Mutating a minibinder against a Blastopirellula RelE/ParE toxin

The surface covered by this binder consists of two neighboring helices, the turn between them and a short strand near the N-terminus. It belongs to a RelE/ParE family toxin from a type II toxin-antitoxin system of Blastopirellula.

Target sequence: MSRLRYSADAKTDLTNIAAHIAGDEPIAARRWLSKLREKCRFIASQPDIGDVREELGSDIRATALGRYVIYFRHRASGVEIVRILPGDCDPMYQQL

The starting design was a 64-residue minibinder that met this surface with its first and third helices.

Starting sequence: MEDLFRRGIRALEASGSSGEEAFRLIARMLRPEARRGRSRRARRFIRDVFSVALKLYQILAEEQ

Predicted starting complex, target first:
């Protein structure tokens, strides 16, 4: 099973999303975090899933989690989560 | 509130790797609310926010 890590930007994305949801409903934020963790572990176990997004950079792939899109890439040591952005957000403006 | 969430993250970071110390810090932060007779709903909300912060910390700490 490939290793899983989060980029600095992805850690910030995750923290901000969790904080935003928790401000309205902490239980929903906790559930979202559980789904995120499960999805990221699934990505690490099957790194060929998702859509290739070569316009964002070599090896960048994307897959959905509800309203969000997880951007990730393969590394020699495993999978790196690069960004977690709202589905209506243009990743070209987020400097992947 | 996002402010409560970030306070939870700071408390967990201050505790290091010990869940027991993080629990003690969270309990200390909640004690003034309990002493003031604040509603059960308000105390539950604060506890739930800290639970979210704990889960996030655990996810990032399990990074492999």

All structures and binding effects here were computed, and none was checked by experiment. Each variant was made from, and compared with, the best design up to that point, called the baseline. Mutated positions always belong to the binder.

1. Q to H at position 64 made no appreciable difference in silico, so the starting design remained the baseline. The glutamine, at the binder's C-terminal tip, had formed a backbone-to-backbone hydrogen bond with target L4. Histidine only grazed target R3 and L4, while binder S51 gained a backbone hydrogen bond to target R30. The terminal bond was apparently either dispensable or compensated for.

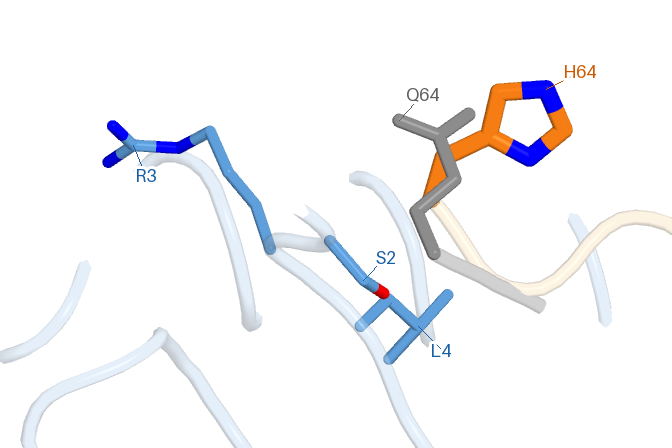
Q to H at position 64 beside target S2, R3 and L4, with the old side chain in gray, the new one in orange and target residues in blue. Dashes in these pictures mark polar contacts in a single prediction; the discussion ignores those that don't recur across predictions.

2. L to E at position 56, together with E to K at position 63, underperformed severely in silico and was discarded. L56 in helix 3 had rested against target L14, T15 and L33, whereas E63 had no lasting contact. The variant could not be placed reliably on the target. Putting a carboxylate into a largely nonpolar patch is the likelier cause, since burying a charge costs it its water, but the mutations were not separated.

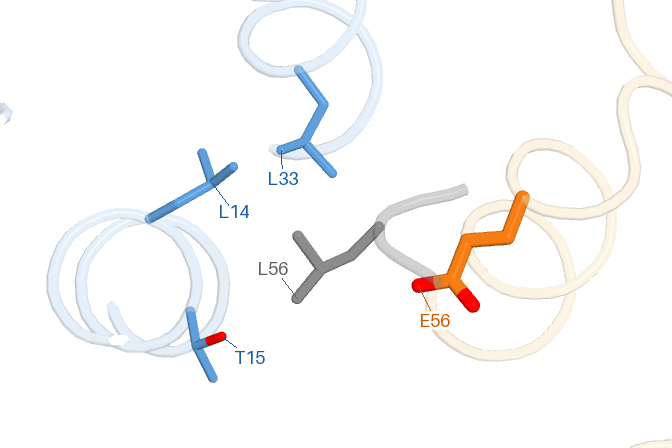
L to E at position 56 with target L14, T15 and L33, the variant superimposed on the earlier design's pose.

3. The next variant combined I to F at position 9, F to M at position 45 and D to L at position 48. It was expected to enhance affinity and became the baseline. In helix 1, F9 reached target T15, where isoleucine had made no consistent contact. In helix 3, M45 kept the contact with target P26, and L48 covered target I27 as well as P26. Broader nonpolar coverage plausibly helped, although no single mutation can take the credit.

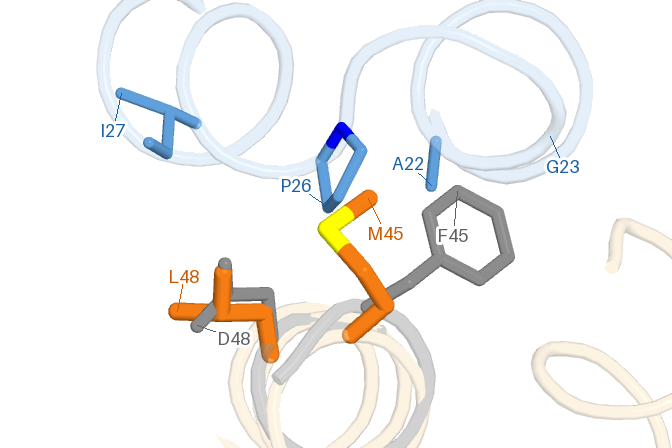
D to L at position 48 and F to M at position 45, with target A22, G23, P26 and I27.

4. F to Y at position 9, L to G at position 48 and L to Y at position 56 were together expected to reduce affinity sharply, and none was kept. The old side chains had covered target T15 (from F9), P26 and I27 (from L48), and L14, T15 and L33 (from L56). No trustworthy binding arrangement emerged for the variant. Tyrosine may have been too bulky at 56, and glycine both removes a side chain and tends to destabilize helices, so several causes are possible.

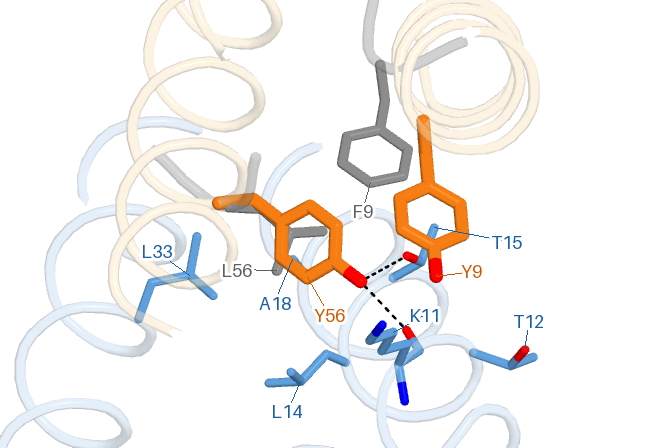
L to Y at position 56 and F to Y at position 9, with target K11, T12, L14, T15, A18 and L33.

5. K to Y at position 55 outperformed the baseline in silico and was carried forward. This helix 3 lysine had lain against target R30, L33 and S34 and hydrogen bonded to S34, but its positive charge sat close to target R37. Tyrosine kept the packing without the hydrogen bond, and target A22 switched partners from binder V52 to F5. Relief of charge repulsion on this arginine-rich helix is a reasonable explanation.

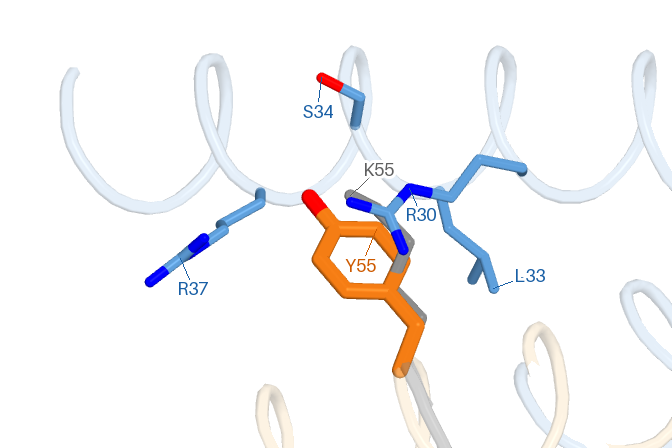
K to Y at position 55, with target R30, L33, S34 and R37.

6. With E to L at position 2, the design underperformed in silico, so glutamate stayed. E2, at the start of helix 1, had leaned on target A19. Leucine found no stable partner, and binder M1 also lost its contact with target G23. The mutation seems to have unsettled the binder's N-terminal end, a reminder that added hydrophobicity does not guarantee added packing.

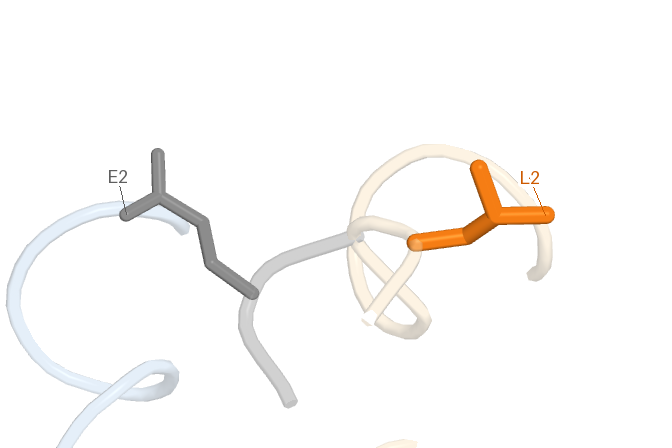
E to L at position 2, with the old binder superimposed on the new pose and no target residue near enough to draw.

7. Y to Q at position 55 left predicted affinity essentially unchanged, and the baseline kept tyrosine. Glutamine still lay against target R30 and L33, and it hydrogen bonded to target S34 and the R30 backbone. Binder S51 also gained hydrogen bonding to R30, and target A22 returned from binder F5 to V52. That a neutral amide matched an aromatic ring suggests the earlier gain came mostly from removing lysine's charge.

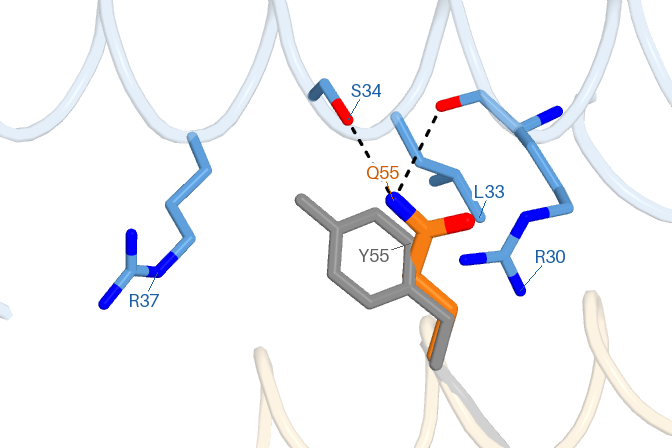
Y to Q at position 55, with target R30, L33, S34 and R37.

8. Pairing A to E at position 42 with E to A at position 63 was expected to enhance affinity, and both mutations entered the baseline. Position 42 in helix 3 had no regular target contact before or after. Near the other end of that helix, A63 settled against L4 and Y6 of the target strand, which glutamate had not steadily engaged. A small nonpolar group probably fits there better, though an indirect contribution from E42 cannot be excluded.

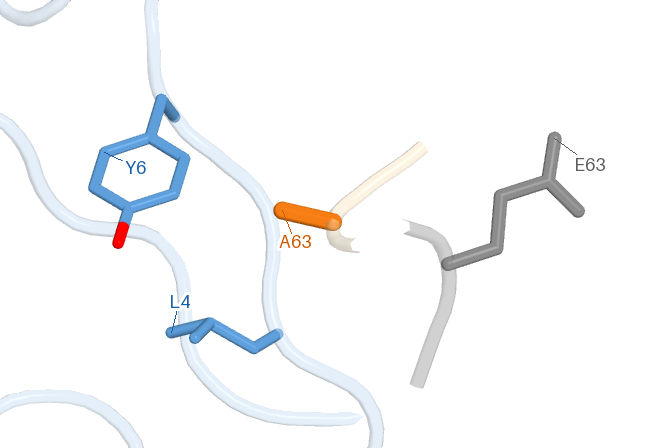
E to A at position 63, with target L4 and Y6.

9. A to L at position 34 gave a variant that outperformed the baseline in silico and replaced it. This position lies in helix 2, and neither side chain made persistent contact with the target. The contacts do not explain the gain; an effect on the binder's own fold is only a guess.

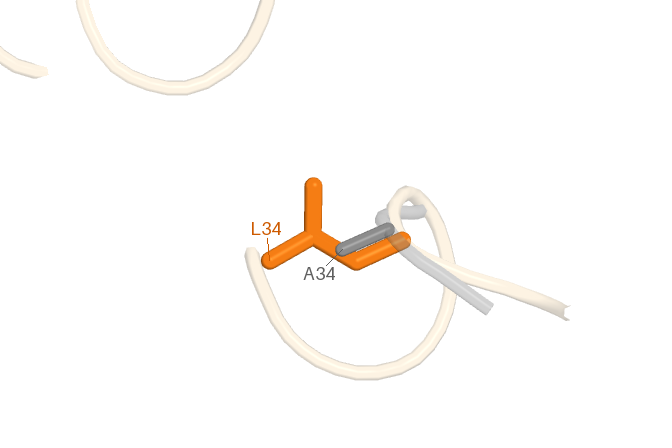
A to L at position 34, with no target residue near enough to draw.

10. E to D at position 62 was neutral in silico and was not adopted. Both acids formed a salt bridge from the end of helix 3 to target R37. The long, flexible arginine could presumably accommodate a partner shorter by one methylene group.

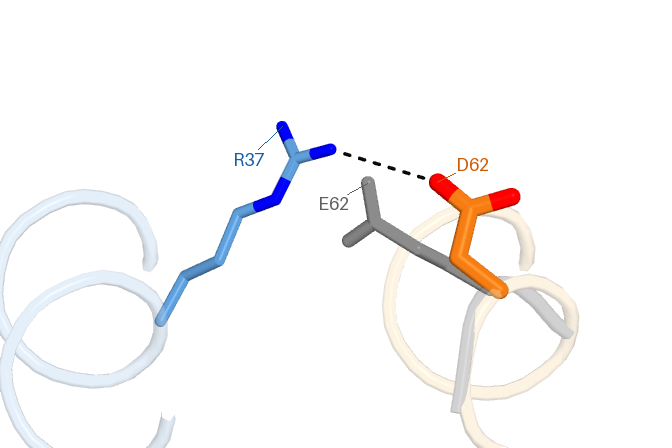
E to D at position 62, with target R37.

11. After R to Q at position 6, expected affinity was about the same, and arginine was retained. R6 in helix 1 had hydrogen bonded to target N16 and packed against N16 and A19. Glutamine preserved the hydrogen bond and the A19 contact, while binder E2 picked up target H20. The positive charge therefore appeared unnecessary here.

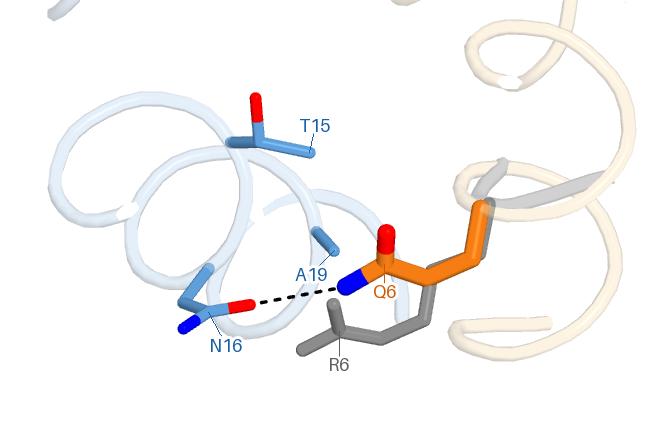
R to Q at position 6, with target T15, N16 and A19.

12. L to A at position 60 plus E to W at position 62 was expected to reduce affinity greatly, and the variant was dropped. L60 had packed against target Y6 and K11, which alanine no longer reached. Tryptophan replaced the salt bridge to target R37 with a glancing contact, and binder Y55 traded packing on target S34 for a hydrogen bond. The end of helix 3 thus lost both nonpolar and ionic interactions, and either loss could have dominated.

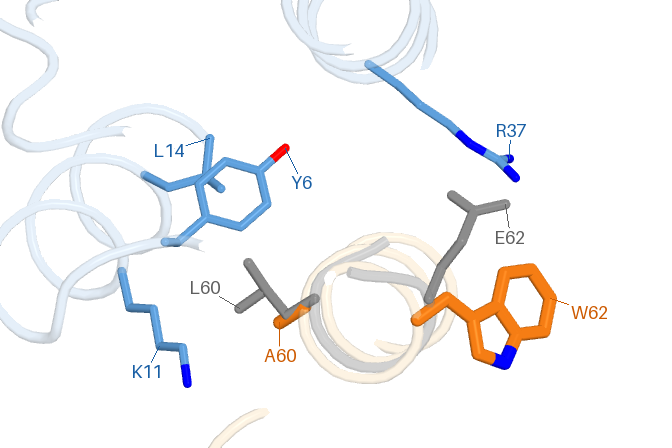
E to W at position 62 and L to A at position 60, with target Y6, K11, L14 and R37.

13. F to V at position 5 underperformed in silico, leaving the baseline as it was. The helix 1 phenylalanine had spanned target A18, A19 and A22, whereas valine reached only A19. Binder F9 also lost target T15, and binder L56 lost target L14. New contacts from binder E2, S51 and V52 to target H20, R30 and A22, respectively, did not make up for this. Alanines project very little, so a large side chain is probably needed to cover them.

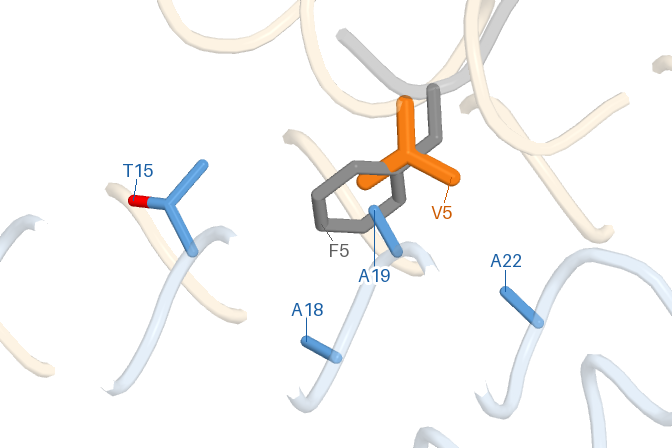
F to V at position 5, with target T15, A18, A19 and A22.

14. M to N at position 45 performed on a par with the baseline in silico, and methionine remained. Methionine had packed against target P26, which asparagine merely brushed. With binder L48, V49 and V52 also around that proline, position 45 likely contributed little.

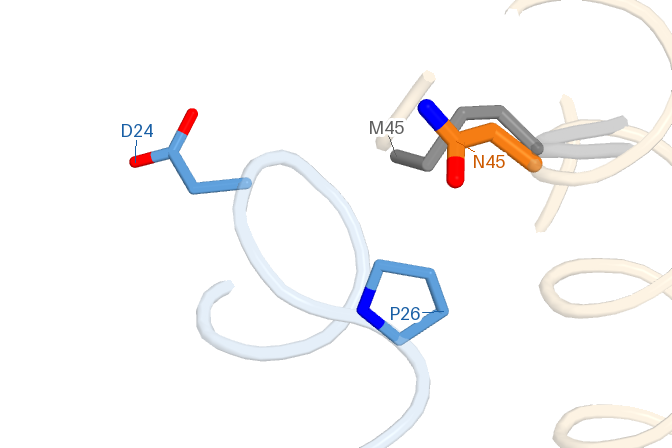
M to N at position 45, with target D24 and P26.

15. For F to L at position 9, no real change in affinity was predicted, so phenylalanine stayed. Leucine maintained the contact with target T15, although binder L60 lost its contact with target K11. An aromatic ring did not seem necessary for covering the threonine.

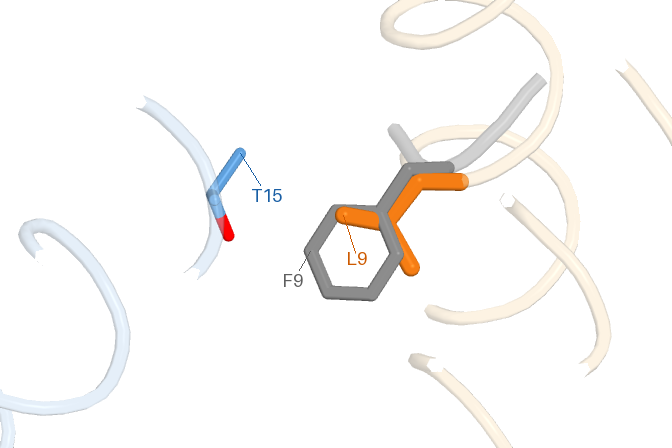
F to L at position 9, with target T15.

16. Combining F to L at position 9, S to N at position 51 and Y to F at position 55 roughly matched the baseline in silico and was not carried forward. L9 again met target T15, and binder L60 again lost target K11. N51 just skimmed target R30, where serine had no steady contact. F55 kept tyrosine's packing on target R30, L33 and S34 and added R37. Unless opposing effects canceled, the tyrosine hydroxyl was dispensable.

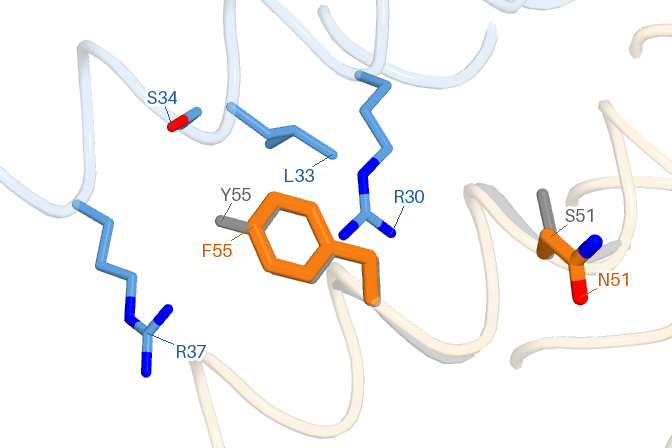
Y to F at position 55 and S to N at position 51, with target R30, L33, S34 and R37.

The best design overall was variant 9, which far outperformed the starting design in silico and had a confidently predicted interface. Its new residues were F9, L34, E42, M45, L48, Y55 and A63.

Final sequence: MEDLFRRGFRALEASGSSGEEAFRLIARMLRPELRRGRSRRERRMIRLVFSVALYLYQILAEAQ

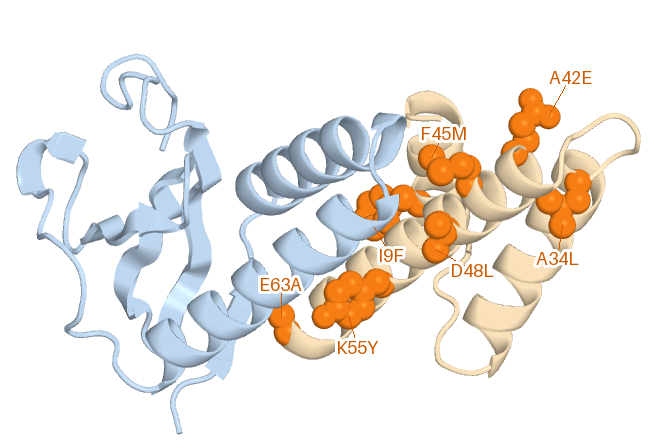
The whole final complex, with the target in pale blue, the binder in pale orange and the side chains that differ from the start as orange spheres.

Against this target, the predictions favor a mostly nonpolar face on binder helix 3. There, L48, V49 and V52 gathered around target P26, L56 covered target L14, T15 and L33, I59 met target L33 and R37, and L60 and the small A63 lay against target Y6. Of these, V49, V52 and I59 were never varied, so their roles rest on contacts alone. Facing the target's arginines, the models favor an uncharged residue at 55, whether aromatic or amide, and an acid of either length at 62.

On helix 1, the predictions favor a large hydrophobic side chain at 5 over the target's alanines, phenylalanine or leucine at 9, a hydrogen-bonding residue at 6, and glutamate over leucine at 2. Leucine at 34 was also preferred, for reasons the interface did not reveal, while positions 45 and 64 tolerated the substitutions tried. The models argue against lysine at 55 and against shrinking position 5. They also caution against glutamate or tyrosine at 56, glycine at 48, and giving up the L60 packing along with the salt bridge at 62, although those large predicted losses all came from variants with several mutations.